Tuning a nanobody against a bacterial DUF4145 domain-containing protein

The target, a bacterial DUF4145 domain-containing protein or one domain of it: MYEGRPSGGVEFYRLLFESPEFCAELGQVTLASGQLEAELIRLLKRKSPTKAAEGQPLGKLIQLAEKHQALDSNVISCLNELCKQRNYLAHNIYSLFIELIEETRLERSNLLDSDVHTYIERAWQLKENLIHLAEVVRDA

The starting binder, a nanobody (VHH): QVQLQESGGGLVQPGGSLRLSCAASGTPISLLHMGWYRQAPGKERELVASISFRDTTYYAESVEGRFTISRDNVKNTLYLQMNSLKPEDTAMYYCRDDIYGSWGQGTQVTVSS

Predicted starting complex, target first:
């Protein structure tokens, strides 16, 4: 239960880690990212057969799709933005909150424990957008 | 990036109607999940309505049945049709895209007799 009290650093990370809702949405982000990666690999094999696409992380797959002009530039731009958001939620939250990396322009040092709801919404929205863009890539 | 510009706000009597428009440029809105938000003085910005890439809509309970969100992918424009307006609908209305997190400048809606 969140009361709007100040909560920062490792303590806020712990609130996210212990949130069943946040973790469920983040798990779905992982699955949706895999779906998008698979659609990018499938696209690249059709339009520019290359073994370089197999087993590559999302960011590299997007770069390959751009290099081979396999997708419209607006789609590439959206994919790059989602990749950044996924990297933040999946890889950077802990490091930011223990001050190993610079605060992002999206974060402030004076978080409240009620801000867990904001992160749940971010994860949910990212998952929805990843699924959408996977479908856009599938239909390309 | 996407740039958003709202229009269609104004002064209207209770029970009246307005149609808000949000012209988008830079990115086709068919790639975006879009929404309308509003902010009354002294209050937090709140979601009013949203539309997914599959045209699935959501409405805040306070506006359901009175407001309709829609989009025209050819004109690259998001709309909010607002009927049966009440004084409590008075607010600055903003459109937003949920990929880049871009906001428009807002358009004022004032419902007053």

The site lies on the target's helices. From the binder's CDR1, Pro28 rests on target Asn74, Leu31 covers a largely hydrophobic patch, and the backbone hydrogen-bonds to target His132. From CDR2, Phe53 lies against target His132 and Glu135, and Arg54 forms a salt bridge with that glutamate. From CDR3, Asp98, Ile99 and Tyr100 meet the surface around target Cys78, Gln85 and Asn129. Numbering is sequential along each chain and follows no antibody scheme.

Every structure and binding effect here is a computed estimate, presumably reasonable but never measured. Each mutant is built on the best design so far, the current lead, and compared with it.

1. Is Leu32→Tyr, in CDR1, predicted to be affinity-enhancing, affinity-reducing or neutral? Result: Strongly affinity-reducing, in the prediction. Leu32 only grazes target His132, and the mutant cannot be placed reliably on the target. So marginal a contact does not explain the loss, though the larger ring may disturb the loop.

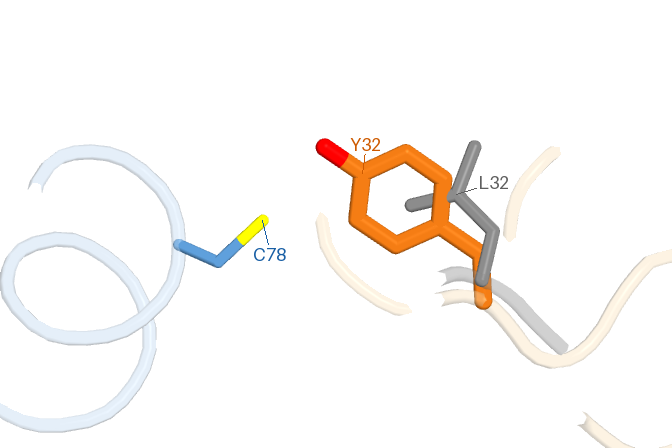
Leu32→Tyr laid onto the earlier pose, with the old side chain in gray, the new one in orange and target Cys78 in blue. Each close-up shows one of several predicted models, with close polar atoms joined by dashes; only those that persist from model to model count as bonds in the text.

2. How does Leu31→Val, in CDR1, stack up against the current lead on predicted binding? Result: Far behind it. Leu31 nestles against target Asn74, Val75, Cys78 and Val136, while the valine mutant has no dependable binding position. Valine is hydrophobic too, but it is shorter and probably cannot span the patch.

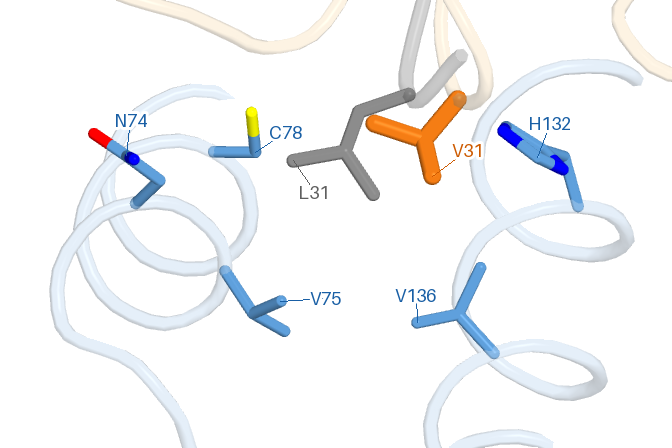
Leu31→Val laid onto the earlier pose, with target Asn74, Val75, Cys78, His132 and Val136.

3. Is Ile99→Val, in CDR3, expected to increase affinity? Result: Yes, an increase is expected, and this mutant becomes the current lead. Ile99 presses on target Cys78, Glu81, Leu82 and Asn129. Valine keeps only the Cys78 packing, along with the backbone hydrogen bond to target Gln85. The contacts do not explain the gain, but a slightly smaller side chain may fit more easily between the helices.

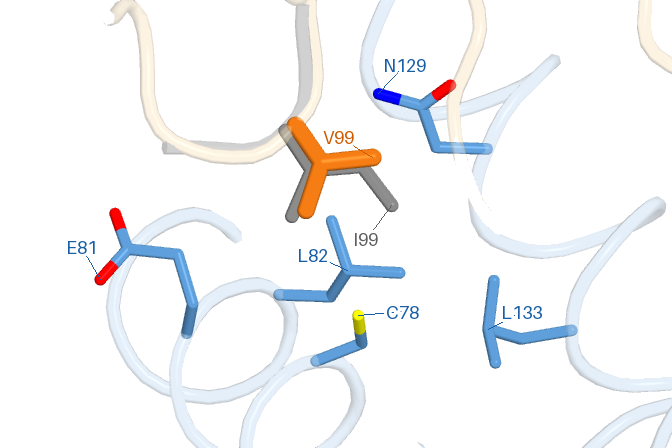
Ile99→Val with target Cys78, Glu81, Leu82, Asn129 and Leu133.

4. Would His33→Phe, in CDR1, hurt the binder's modelled grip? Result: Yes, predicted binding weakens greatly. His33 sits just within reach of target Gln125 and Asn129, and with phenylalanine no trustworthy complex emerges. A ring that cannot hydrogen-bond may be a poor neighbour for these amides.

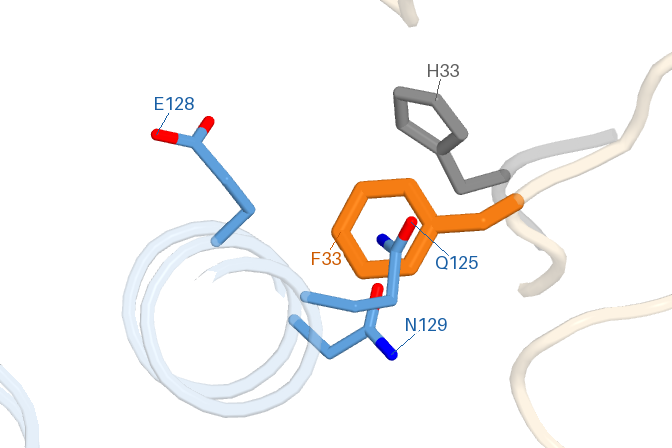
His33→Phe laid onto the earlier pose, with target Gln125, Glu128 and Asn129.

5. Is the CDR3 pair Asp98→Ser and Gly101→Gln predicted to enhance affinity, reduce it or leave it alone? Result: It is predicted to enhance affinity, and both changes join Val99 in the current lead. Asp98 rests on target Gln125 and bonds through its backbone to target Asn129. Ser98 stays on Gln125, hydrogen-bonds to Asn129 through its hydroxyl, and adds a backbone bond to target Gln85. Gln101 also leans on Gln85, where glycine has no lasting contact. Elsewhere, binder His33 reaches target Trp124, and binder Tyr37 hydrogen-bonds to target Glu121 and Gln125. Neutral polar groups plausibly suit this amide-rich surface, but neither change can take the credit alone.

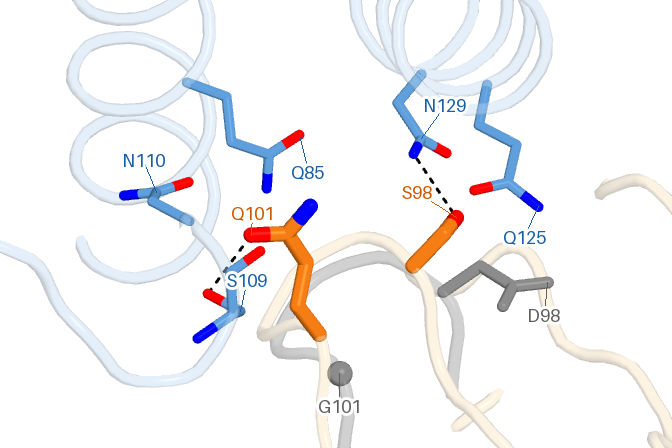
Asp98→Ser and Gly101→Gln with target Gln85, Ser109, Asn110, Gln125 and Asn129.

6. Where does Ser30→Leu, in CDR1, stand against the current lead on predicted binding? Result: Far behind it. Ser30 hydrogen-bonds to target His132 through its backbone, and the leucine mutant's placement is uncertain. A backbone contact does not explain this sensitivity, though the loop may prefer a compact polar residue here.

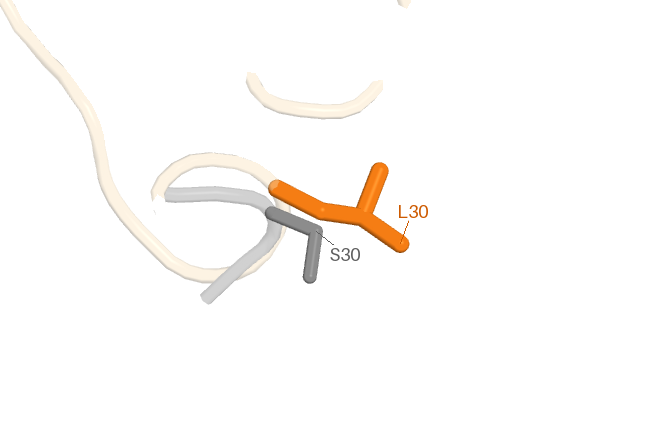
Ser30→Leu laid onto the earlier pose, with no target residue near enough to draw.

7. Are Leu31→Thr in CDR1 and Ser50→Gln in CDR2 together expected to raise affinity? Result: No; a large decrease is expected. Ser50 only brushes target Trp124, whereas Gln50 lies against it and hydrogen-bonds to target Gln125. Thr31, however, gives up leucine's packing and merely skims target Cys78 and His132. The binder shifts, parting its Pro28, Ser30 and Phe53 from target Asn74, His132 and Glu135 respectively. Mutant 2 suggests that shortening Leu31 is costly, but Gln50 may contribute.

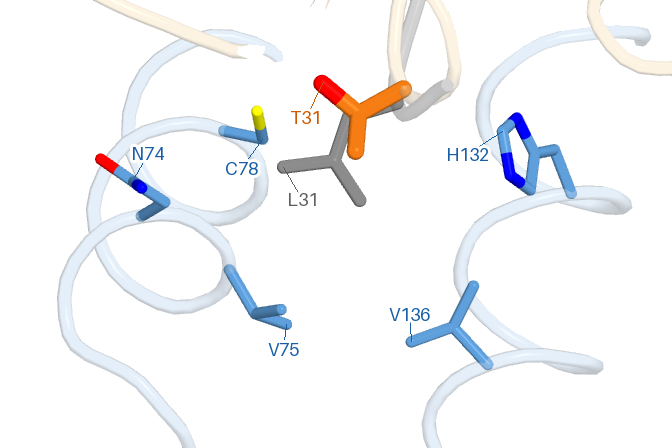
Leu31→Thr with target Asn74, Val75, Cys78, His132 and Val136.

8. Would Pro28→Asp in CDR1 with Arg96→Gln in CDR3 loosen the modelled grip? Result: Yes, predicted binding is much weaker. Asp28 touches target Asn74 as proline does, but Gln96 loses arginine's hydrogen bond to target Gln125. Binder Ser30 lets go of target His132, and binder Tyr37 of target Glu121 and Gln125. New contacts from binder Val99 to target Glu81, and from binder Tyr100 to the backbone of target Cys78, apparently fail to compensate. The effects of the two changes cannot be separated.

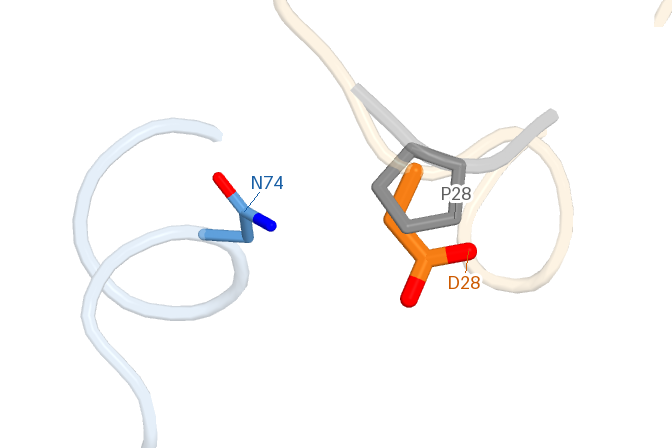
Pro28→Asp with target Asn74.

9. Does Pro28→Ala count as affinity-enhancing, affinity-reducing or neutral in the prediction? Result: Affinity-reducing, as computed. Alanine still meets target Asn74, and binder Val99 and Tyr100 gain the same contacts as in mutant 8. Yet binder Ser30, His33 and Tyr37 lose their links to target His132, Trp124 and Glu121 respectively. Proline may matter chiefly because its ring restrains the backbone of CDR1.

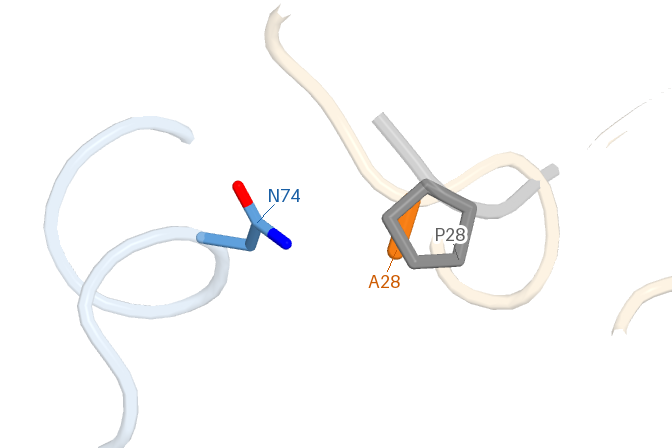
Pro28→Ala with target Asn74.

10. How does Pro28→Ile compare with the current lead on predicted binding? Result: Far behind it. Isoleucine keeps the contact with target Asn74 and shows the same gains and losses elsewhere as alanine, so the contacts do not explain its larger penalty. Extra hydrophobic surface seems no substitute for proline's stiffness.

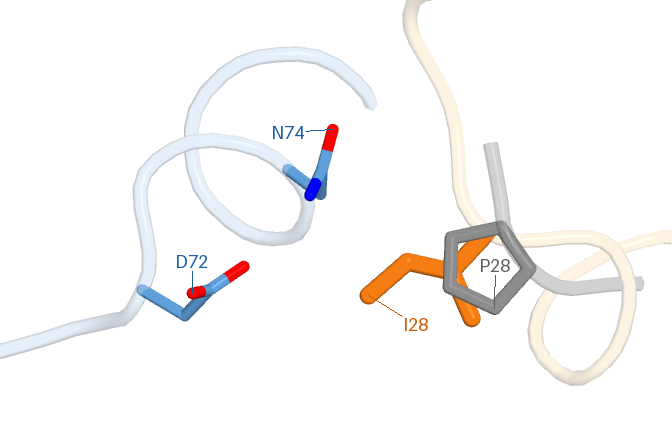
Pro28→Ile with target Asp72 and Asn74.

11. Is Pro28→Asn expected to increase affinity? Result: No; a large decrease is expected. Asparagine hardly reaches target Asn74. Binder His33 gains a hydrogen bond to target Gln125, but binder Tyr37 loses its bonds to target Glu121 and Gln125, and binder Phe53 trades target Glu135 for Glu128. Every replacement tried for Pro28 breaks the bond from binder Tyr37 to target Glu121, suggesting that proline helps set how the whole binder sits.

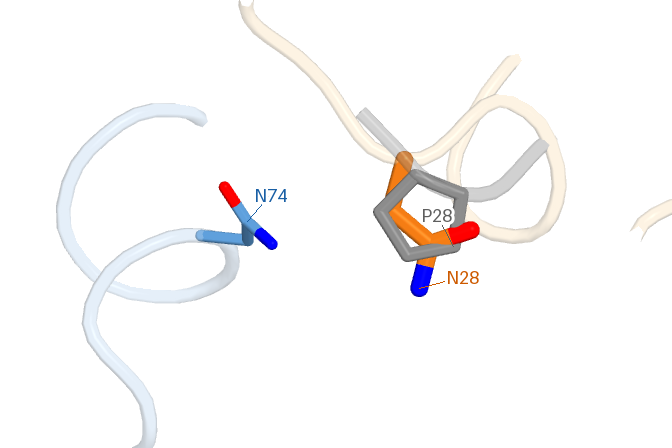
Pro28→Asn with target Asn74.

12. Would Ser98→Asn, in CDR3, hurt the modelled grip? Result: Yes, it is predicted to weaken binding. Like the original aspartate, Asn98 rests on target Gln125 and bonds to target Asn129 through its backbone, without serine's side-chain bond or its link to target Gln85. Binder His33 and Tyr100 gain hydrogen bonds, but Tyr37 loses its own, and Phe53 leaves target Glu135. A small hydroxyl probably fits here better than a longer amide.

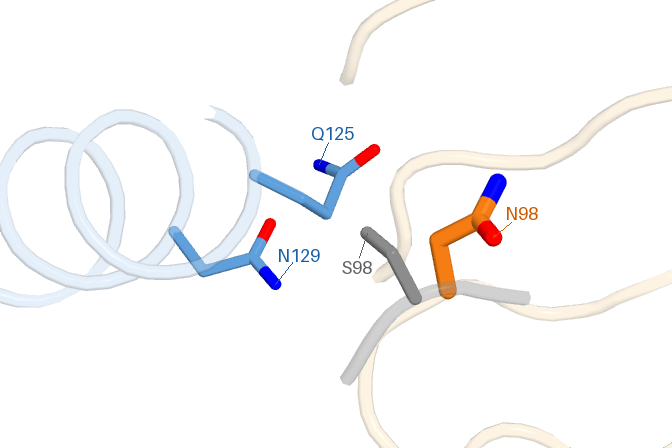
Ser98→Asn with target Gln125 and Asn129.

13. Is Ser30→Asn, in CDR1, predicted to be affinity-enhancing, affinity-reducing or neutral? Result: About neutral, so the current lead keeps serine. Asn30 preserves the backbone hydrogen bond to target His132. Taken with mutant 6, this suggests that the position accepts compact polar side chains more readily than a hydrophobic one.

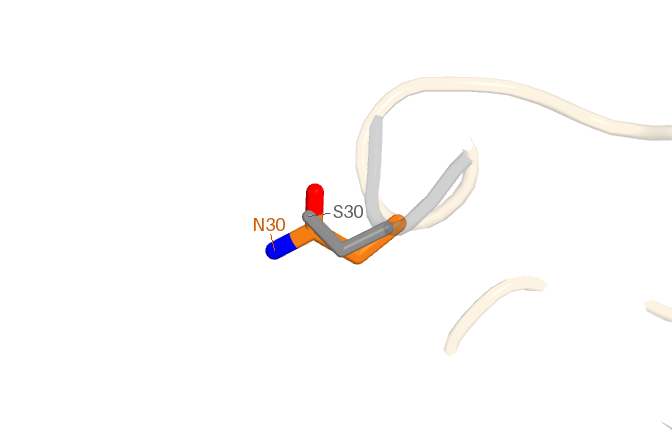
Ser30→Asn, with no target residue near enough to draw.

14. How does Leu31→Arg stack up against the current lead on predicted binding? Result: Far behind it. Leucine's packing against target Asn74, Val75, Cys78 and Val136 disappears, arginine finds no stable partner, and the binder adopts a different orientation. A long, charged side chain is probably a poor match for this mostly nonpolar patch.

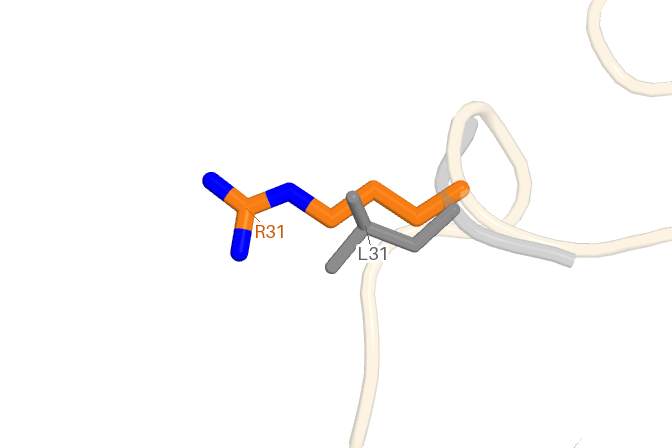
Leu31→Arg with the old binder laid onto the new pose and no target residue near enough to draw.

15. Are Gly26→Asp in CDR1 and Ser98→Leu in CDR3 together expected to increase affinity? Result: No; a large decrease is expected. Binder position 26 only grazes target Asn74 either way. Leu98 stays on target Gln125 and bonds to target Asn129 through its backbone, but has no hydroxyl and drops the bond to target Gln85. Binder Tyr37 and Arg96 lose their bonds to target Gln125, and binder Val99 comes off target Asn129. The resemblance to mutant 12 points toward position 98, although Asp26 may share the blame.

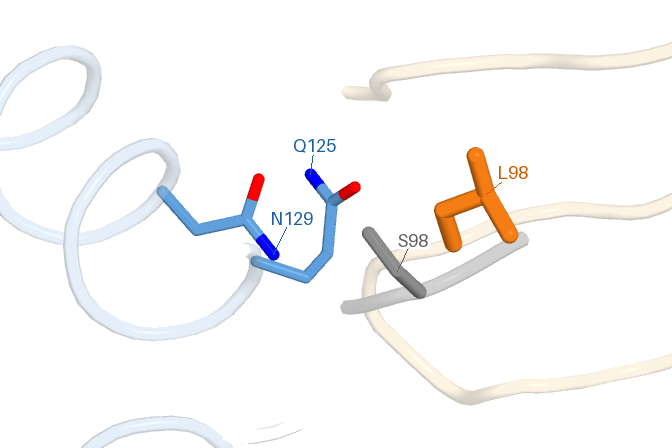
Ser98→Leu with target Gln125 and Asn129.

16. Would Phe53→Gly, in CDR2, hurt the modelled grip? Result: No, it is predicted to improve it, and the change is carried into the current lead. Phe53 lies against target His132 and Glu135, whereas glycine scarcely reaches His132. Meanwhile binder His33 settles on target Gln125, and the binder's framework residue Leu47 on target Glu121 and Trp124. Removing the ring may let the rest of this face sit closer, outweighing the local loss.

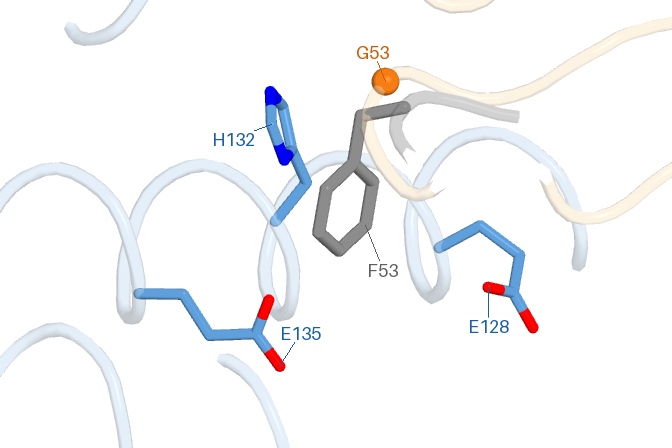
Phe53→Gly with target Glu128, His132 and Glu135.

17. Is Val99→Gln, in CDR3, predicted to enhance affinity, reduce it or leave it alone? Result: It is predicted to reduce affinity sharply. In the current lead, Val99 tucks against target Cys78, Leu82 and Asn129 and bonds through its backbone to target Gln85. With glutamine, no convincing arrangement is found. This spot seems to favor a compact hydrophobe, which also fits valine's advantage over isoleucine.

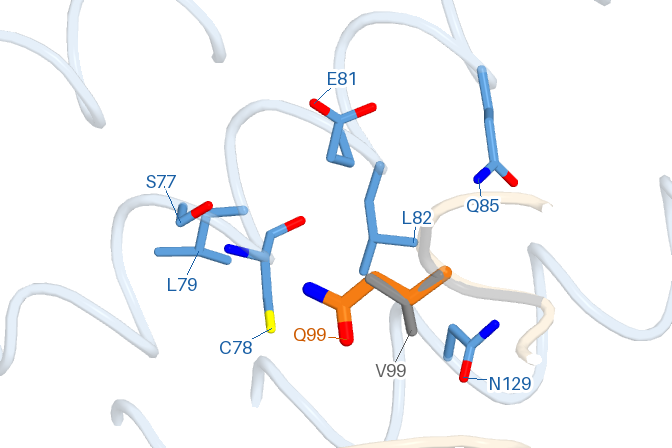
Val99→Gln laid onto the earlier pose, with target residues including Cys78, Glu81, Leu82, Gln85 and Asn129.

18. Where does the CDR3 pair Arg96→Tyr and Ser98→His stand against the current lead on predicted binding? Result: Far behind it. Arg96 hydrogen-bonds to target Gln125, and Ser98 to target Gln85 and Asn129, while the mutant cannot be positioned with confidence. Aromatic rings may crowd this polar network, but either change could be responsible.

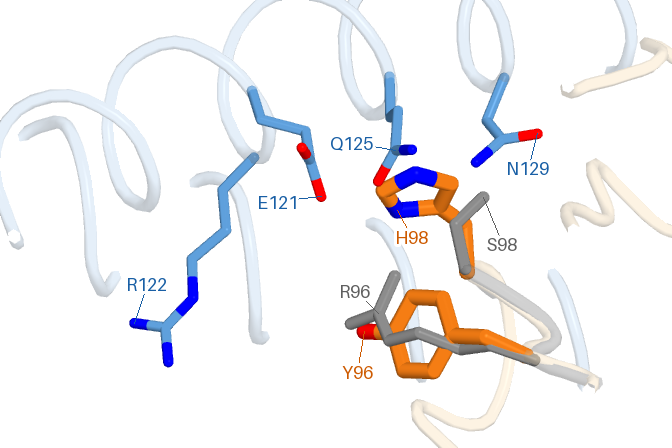
Arg96→Tyr and Ser98→His laid onto the earlier pose, with target Glu121, Arg122, Gln125 and Asn129.

The best design overall is mutant 16, which carries Phe53→Gly, Asp98→Ser, Ile99→Val and Gly101→Gln. It is predicted to bind far better than the starting nanobody, and its interface is modelled with confidence.

Its sequence: QVQLQESGGGLVQPGGSLRLSCAASGTPISLLHMGWYRQAPGKERELVASISGRDTTYYAESVEGRFTISRDNVKNTLYLQMNSLKPEDTAMYYCRDSVYQSWGQGTQVTVSS

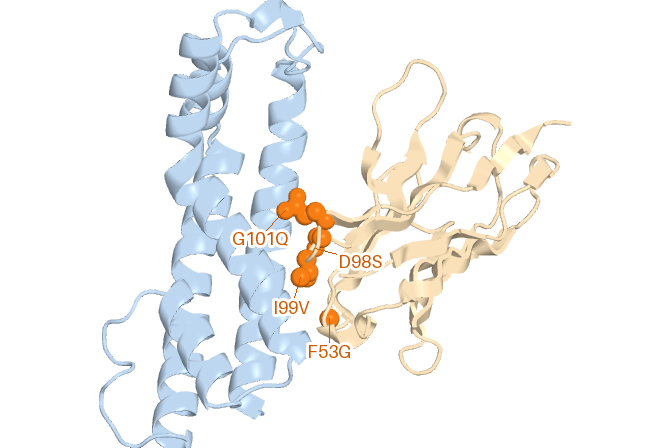
The whole final complex, with the target in pale blue, the binder in pale orange and the side chains that differ from the start as orange spheres.

What, then, does this target want from a binder? In CDR1, the predictions favor a rigid Pro28 beside target Asn74, a compact polar residue at 30 whose backbone bonds to target His132, and Leu31 spanning target Val75, Cys78 and Val136. They also favor keeping binder Leu32 and His33, the latter lying on target Trp124, Gln125 and Glu128.

In CDR3, they favor small side chains at the centre: Ser98 for hydrogen bonds to target Gln85 and Asn129, and Val99 for packing against target Cys78 and Leu82. Around these, binder Arg96 bonds to target Gln125, Tyr100 bonds to target Ser77, and Gln101 rests on target Gln85, although none of the three is tested alone.

In CDR2, they favor glycine over phenylalanine at 53, next to Arg54 and its salt bridges with target Glu128 and Glu135. Binder Tyr37, Leu47 and Tyr58 extend the modelled interface over target Glu121, Trp124 and Gln125, and binder Glu44 bonds to target Ser114.

On the binder, the predictions argue against replacing Pro28, shortening or charging Leu31, placing leucine at 30, tyrosine at 32 or phenylalanine at 33, and enlarging positions 98 or 99. Judge each change across the whole interface, since a residue can keep its own contact while distant ones break, or give up its own while others form.